# Side-chain replacements in a nanobody against a DUF91 domain-containing protein

The target, a DUF91 domain-containing protein: MMCEEMGFNAVKELSTIDGARIDLAILRENEKILAIEFENSYKWIKQRVLYNAIKVHRDGFSRLWIVYPFNNKPLRNSWVGSFIEELGVEVEVVHPKEVEEKVRNFLASLVGYDSKL

The starting nanobody, numbered sequentially along its chain: QVQLVESGGGLVQAGDSLTLSCAASGRTSDLYRMGWFRQHPGKEREFVASISLKTGRTYYADSVKGRFTISRDDVKNMVYLQMNSLKPEDTAVYYCAATDAWVGPRNADLYDYWGQGTQVTVSS

Predicted complex (target, then binder):
């Protein structure tokens, strides 16, 4: 698995302490690196992203990627966004066709494949 | 409806500092975030830094973290990029960008308004 080659663990259907589930979680040892939620419907997307942000925050994540193939105009509600940002969760929207490449690139950046002097 | 104008670019030596400015005008009240992207010769545009106009939360590319600081002046509708310890690798055209999206602070595809760009050249 690509994540394991870089020292990360990918966990499907991670159970949270309060009985919810995160679709896909990337961990390093016990560090909560990235939560990924797959959304295959545009309906109620603002509310579902708010729910997912709260869910992953309560389980210790500060990064949430929403895998979402639809138009992102509904994700421009400012009160929801401000609340989520003040909670400390960074939300990204990723197209399903791009998710594997973007995860690989993100994890590579965390292990410092670029030299730092 | 929103116009962005960058200024402050130029030629500097490695190790120097430089401040870029971005003036926003037009219907700016709906903007959620402003940021900076850069484009190296022959390459795709890449994220540098962004700041939420609602929360003040900042984001930085790993390559500039600790050297660059993004800030804002809400009264003047200005966003600034303070660039310290410049390296030849920072040579690029720098673009100011703005969006009303609260998601994707690093994602150029979510920014709707772009400035014309300002050249920064860092000689070794």
């Amino acid at each position: 698995m690509m994540c394991e080659e870089m020292g990360f663990n990918a966990v499907k259907e991670l159970s949270t302490i309060d009985g919810a589930r995160i679709d896909l979680a990337i961990l390093r040892e016990n560090e909560k690196i990235l939560a990924i939620e797959f959304e295959n419907s545009y309906k109620w997307i603002k509310q579902r992203v708010l729910y997912n942000a709260i869910k992953v925050h309560r389980d210790g994540f500060s990064r949430l990627w929403i895998v979402y193939p639809f138009n992102n105009k509904p994700l421009r509600n400012s009160w929801v966004g401000s609340f989520i940002e003040e909670l400390g969760v960074e939300v990204e929207v990723v197209h399903p066709k791009e998710v594997e490449e973007k995860v690989r690139n993100f994890l590579a950046s965390l292990v410092g494949y670029d030299s730092k002097l | 409806q929103v116009q962005l104008v960058e200024s402050g670019g130029g030629l500097v030596q490695a190790g120097d500092s430089l401040t870029l400015s971005c003036a926003a005008s037009g219907r700016t009240s709906d903007l959620y975030r402003m940021g900076w992207f850069r484009q190296h010769p022959g390459k795709e545009r890449e994220f540098v830094a962004s700041i939420s106009l609602k929360t003040g939360r900042t984001y930085y590319a790993d390559s500039v973290k600790g050297r660059f600081t993004i800030s804002r002046d809400d009264v003047k509708n200005m966003v600034y990029l303070q660039m310290n310890s410049l390296k030849p690798e920072d040579t690029a055209v720098y673009y100011c960008a703005a969006t009303d999206a609260w998601v994707g602070p690093r994602n150029a595809d979510l920014y709707d308004y772009w400035g014309q760009g300002t050249q920064v050249t860092v000689s070794s």

Every structure and binding outcome here was computed, and none was measured.

## Trial 1: R106Y

The R106Y form of the binder was predicted to grip the target less tightly than the starting design. In the binder's CDR3 loop, R106 had formed a salt bridge with E90 on a target strand. Tyrosine still touched E90 and hydrogen-bonded to it, but a neutral hydroxyl was probably a poor substitute for a positive charge.

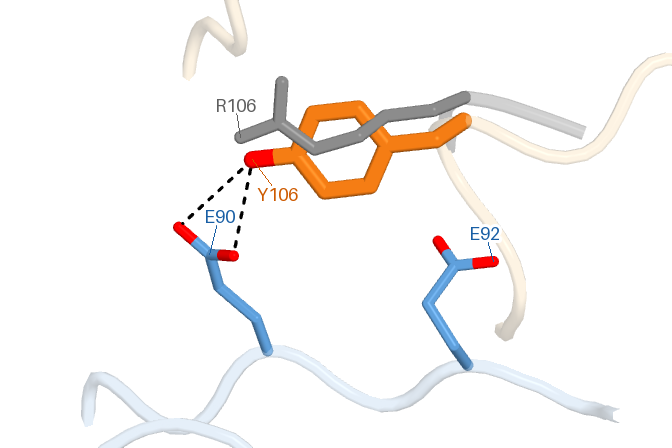
R106Y beside target E90 and E92, with the old side chain gray, the new one orange and target residues blue. Throughout, dashed lines are the polar contacts of just the one model drawn; the description keeps to bonds found in a majority of the models.

## Trial 2: W102F

With W102F, predicted affinity increased. The CDR3 tryptophan had nestled among target L75, R76, V80, G81 and I84, a largely nonpolar patch where a loop meets a helix. Phenylalanine kept those neighbors and a hydrogen bond to the L75 backbone, while trading target V49 and V91 for K46 and S78. The smaller ring may have fitted more comfortably. This became the best design so far.

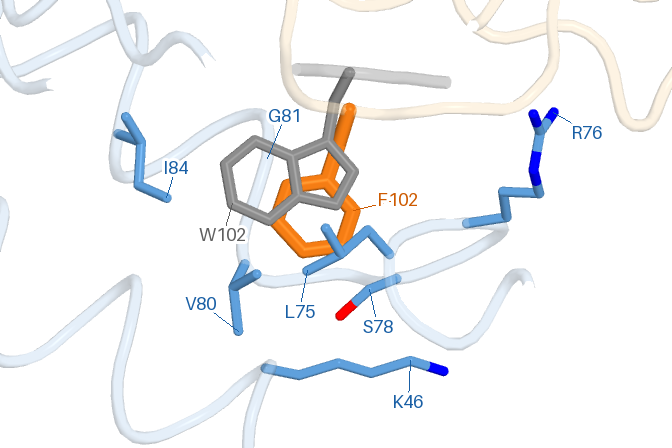
W102F among target K46, L75, R76, S78, V80, G81 and I84.

## Trial 3: Y59L, D100L and V103N

The Y59L, D100L, V103N mutant was expected to bind less avidly than the best design so far. In the binder's CDR2, L59 could not reproduce tyrosine's hydrogen bond to target E85. In CDR3, L100 gave up a salt bridge to target R76, while N103 put a polar amide beside target L75 and V93 and lost contact with V91. Any of these could have contributed.

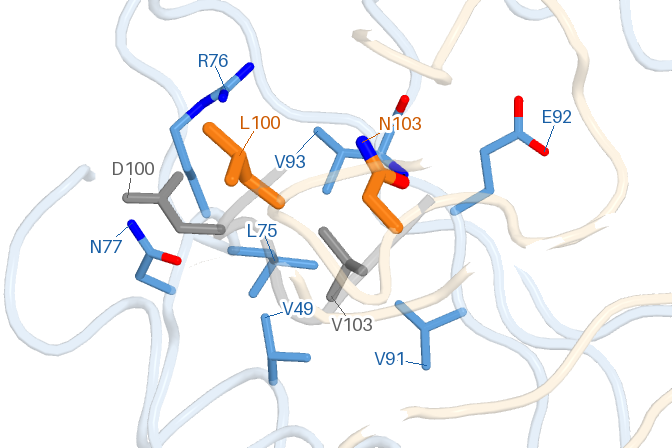
V103N and D100L near target L75, R76, N77, V91 and V93.

## Trial 4: D112E

Next came D112E, which left predicted binding about the same. The binder's D112, late in CDR3, had formed a salt bridge with target R76, whereas the longer glutamate only grazed it. That bridge therefore seemed dispensable here. The design kept D112.

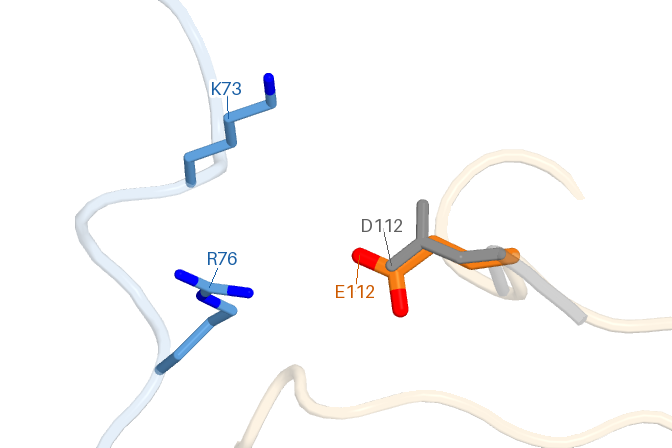
D112E near target K73 and R76.

## Trial 5: S52N, R57G and F102L

Together, S52N, R57G and F102L brought a large predicted regression from the best design so far. The complex could not be modelled reliably, leaving only the old contacts as clues. The binder's S52 and R57, both in CDR2, had hydrogen-bonded to target E85, and F102 had occupied the nonpolar patch. Disturbing both areas may have been too much.

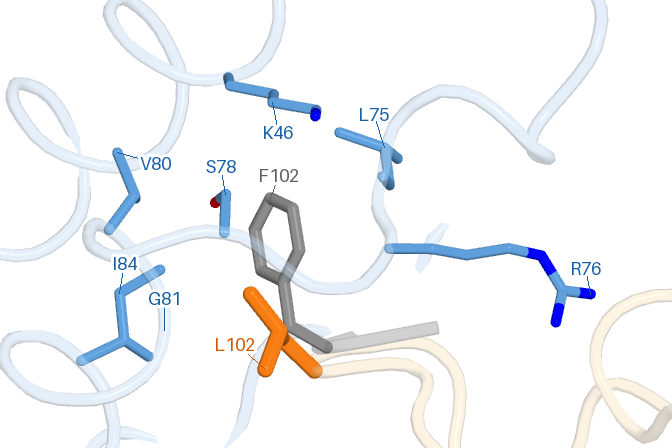
F102L with target L75, R76, V80, G81 and I84.

## Trial 6: A101G, R106G and D112L

The A101G, R106G, D112L form was predicted to hold the target far less tightly, and its position on the target was uncertain. The binder's A101 had made little contact, but R106 and D112 had supplied salt bridges to target E90 and R76. Besides removing those charges, the replacements added glycines that may have made CDR3 too flexible.

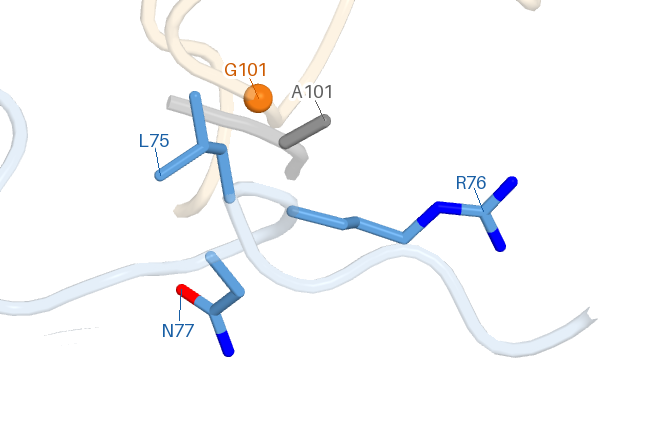
A101G near target L75, R76 and N77.

## Trial 7: Y32D, A101P and F102Y

With Y32D, A101P and F102Y, expected affinity fell sharply. No dependable binding geometry emerged. The binder's Y32, in CDR1, had lain against the target helix at G81 and E85, where an aspartate could be repelled by the glutamate. Proline may also have strained CDR3, and Y102 added a hydroxyl to a ring that had sat in mostly nonpolar surroundings.

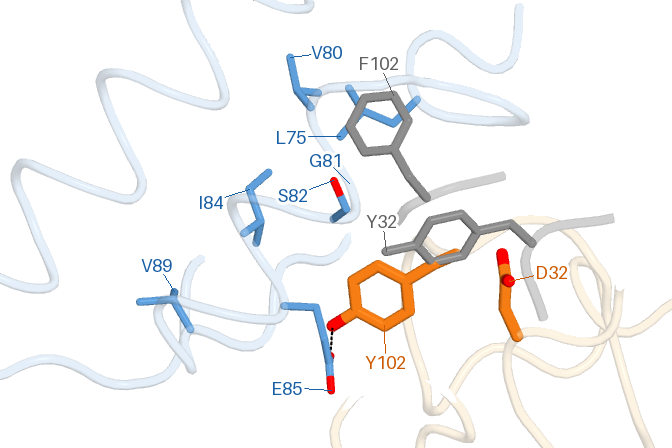
F102Y and Y32D with target L75, V80, G81, I84 and E85.

## Trial 8: K54N, V103I and L110Y

The K54N, V103I, L110Y mutant was predicted to bind less avidly than the best design so far. Binder position 54, in CDR2, had no lasting target contact before or after. In CDR3, I103 traded target L75 for R76, and the backbone of Y110 hydrogen-bonded to R76. The binder's D100 meanwhile lost some contact with target R76 and N77, so the bulkier residues may have shifted the loop.

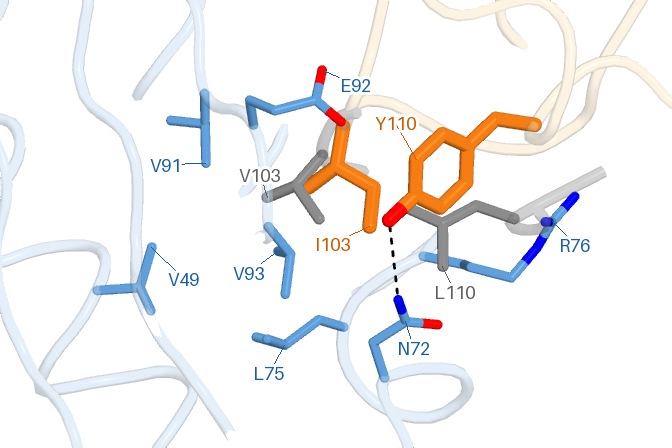
V103I and L110Y near target L75, R76, V91 and V93.

## Trial 9: Y32K, A101E and G104L

The binder received Y32K, A101E and G104L, and the computed outcome was a steep decline. No trustworthy model of the complex resulted. Lysine removed the ring that had rested on the target helix, and glutamate brought a charge near target L75 and R76. The binder's G104, in CDR3, had made a backbone hydrogen bond with target V91, a close approach that leucine might obstruct.

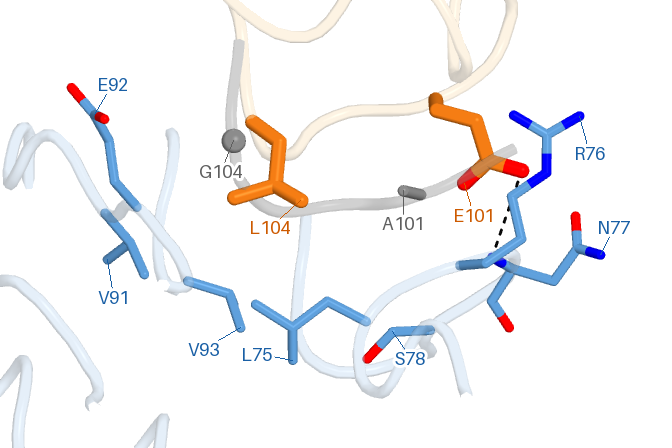
G104L and A101E near target L75, R76, V91 and E92.

## Trial 10: D30S, S52R and R106H

For D30S, S52R and R106H, the prediction was a major step down, with no convincing placement on the target. The binder's D30, in CDR1, had only brushed target N77. Arginine might seem a natural partner for target E85, but it may have been too large for the spot where S52 had hydrogen-bonded. Histidine, shorter than arginine and mostly neutral, was unlikely to preserve the bridge to target E90.

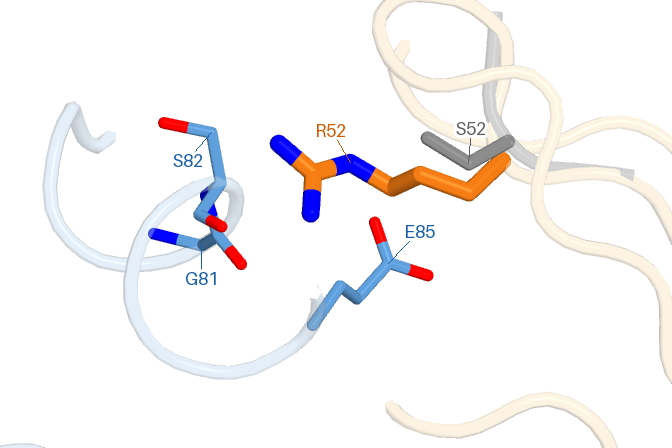
S52R, laid onto the earlier design's pose, near target G81, S82 and E85.

## Trial 11: Y32N, T55S and F102V

The Y32N, T55S, F102V form had a much weaker predicted grip. The binder's N32 lost tyrosine's hold on the helix and merely skimmed target S78. In CDR2, S55 kept threonine's hydrogen bond to target E85 but lost its snug contact with the helix. V102 no longer reached target K46, R76, V80 or I84. All three side chains had shrunk, probably leaving the interface poorly filled.

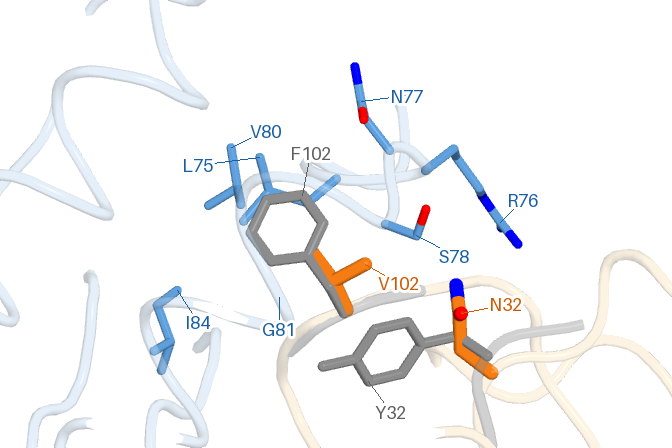
F102V and Y32N with target L75, S78, V80, G81 and I84.

## Trial 12: L110F

With L110F alone, predicted affinity decreased. The binder's leucine had hardly met target R76, whereas phenylalanine leaned against target N72, L75 and V93, and its backbone hydrogen-bonded to R76. These added contacts did not explain the decline, and the design kept L110.

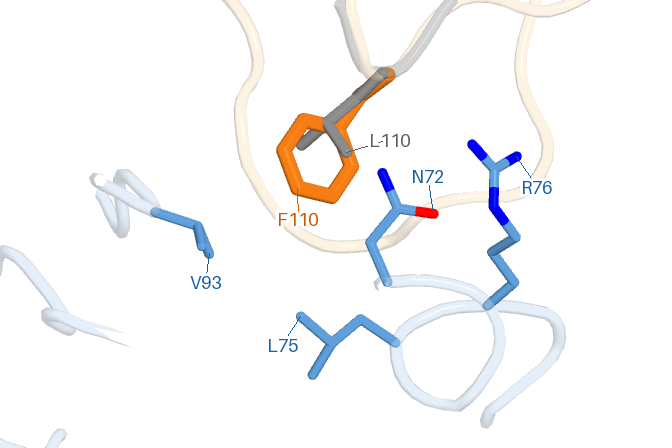
L110F near target N72, L75, R76 and V93.

## Trial 13: Y32F, D100L and A108P

The Y32F, D100L, A108P mutant was expected to bind more avidly than the best design so far. The binder's F32 gave up tyrosine's hydrogen bonds but lay along target S78, G81, S82 and E85. L100 stayed against target R76 without the salt bridge or the hydrogen bonds to N77. Position 108, in CDR3, made no steady contact with the target either way, though proline may have stiffened the loop.

No single replacement could be credited, and D100L had also appeared in the weaker prediction of trial 3. All three joined W102F in the new best design so far.

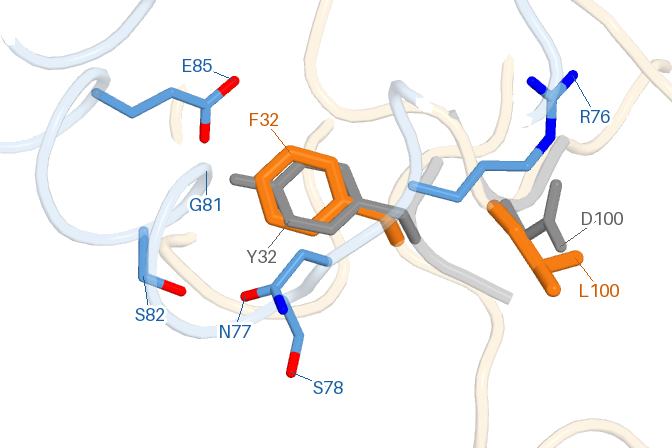
Y32F and D100L with target R76, S78, G81, S82 and E85.

## Trial 14: T99S, F102W and N107D

Three CDR3 replacements, T99S, F102W and N107D, produced a large decline in computed binding. Binder position 99 stayed at the fringe of target R76. W102 reached target V49 again, while the binder's F32 lost contact with target S78 and S82. D107 lost asparagine's hydrogen bond to target E92, plausibly through repulsion between the acids. Trial 2 had already favored phenylalanine at 102, but tryptophan's share of this drop was unclear.

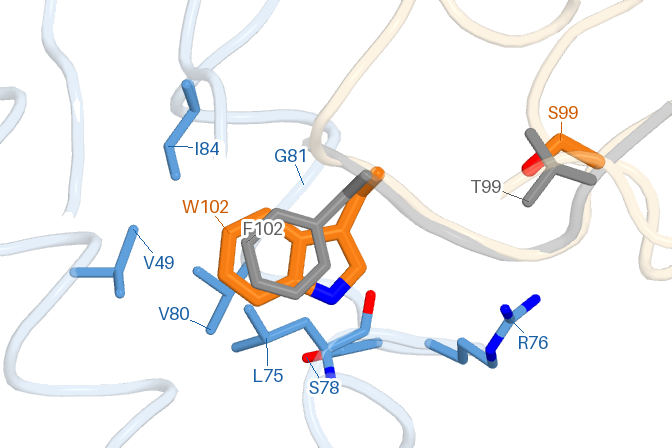
F102W and T99S near target V49, L75, R76, V80 and I84.

## Trial 15: F32Q, F102I and V103I

Combining F32Q, F102I and V103I gave a severe predicted regression. The binder's Q32 retained only a faint touch on target S78, and I102 lost target K46, R76 and I84. I103 kept valine's partners and added target V49. Losing both aromatic rings was a plausible cause, though the replacements were not separated.

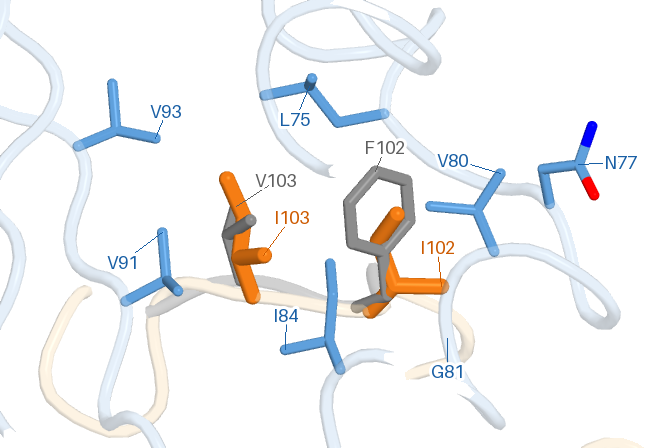
F102I and V103I among target L75, V80, I84, V91 and V93.

## The final design

The best design overall came from trial 13. It carried Y32F, D100L, W102F and A108P, had a confidently modelled interface, and was predicted to bind better than the starting nanobody.

Its sequence: QVQLVESGGGLVQAGDSLTLSCAASGRTSDLFRMGWFRQHPGKEREFVASISLKTGRTYYADSVKGRFTISRDDVKNMVYLQMNSLKPEDTAVYYCAATLAFVGPRNPDLYDYWGQGTQVTVSS

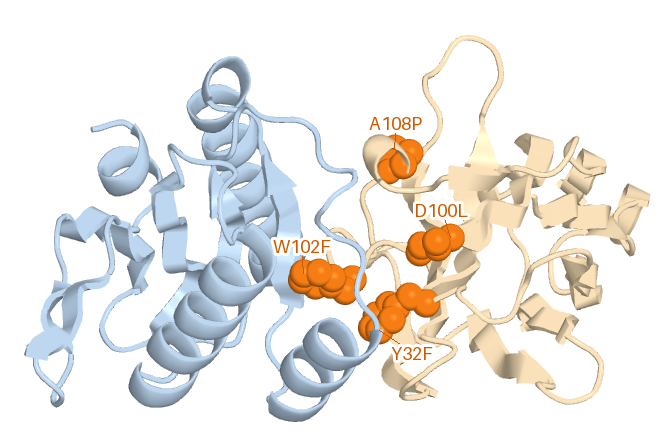
The final complex, with the target pale blue, the binder pale orange and side chains that differ from the start as orange spheres.

## What this target wants from a binder

The predictions favor phenylalanine at binder position 102, set among target L75, V80, G81 and I84, and an aromatic ring at 32 along the target helix. Every variant with an aliphatic residue at 102, or a nonaromatic one at 32, fared much worse, though always alongside other replacements.

Around target E85, the favored design kept the binder's positively charged R33 and hydrogen-bonding S52, T55, R57 and Y59. Along the target strand, it kept nonpolar V103 against V91 and V93, tiny G104 for backbone pairing with V91, positive R106 for E90, and neutral N107 for E92. Of these, only R106 was replaced on its own.

Salt bridges to target R76 looked more negotiable, and leucine served at binder position 100. The predictions argue against giving up the charge at binder position 106 or placing an aromatic ring at 110, where extra contact did not bring better computed binding.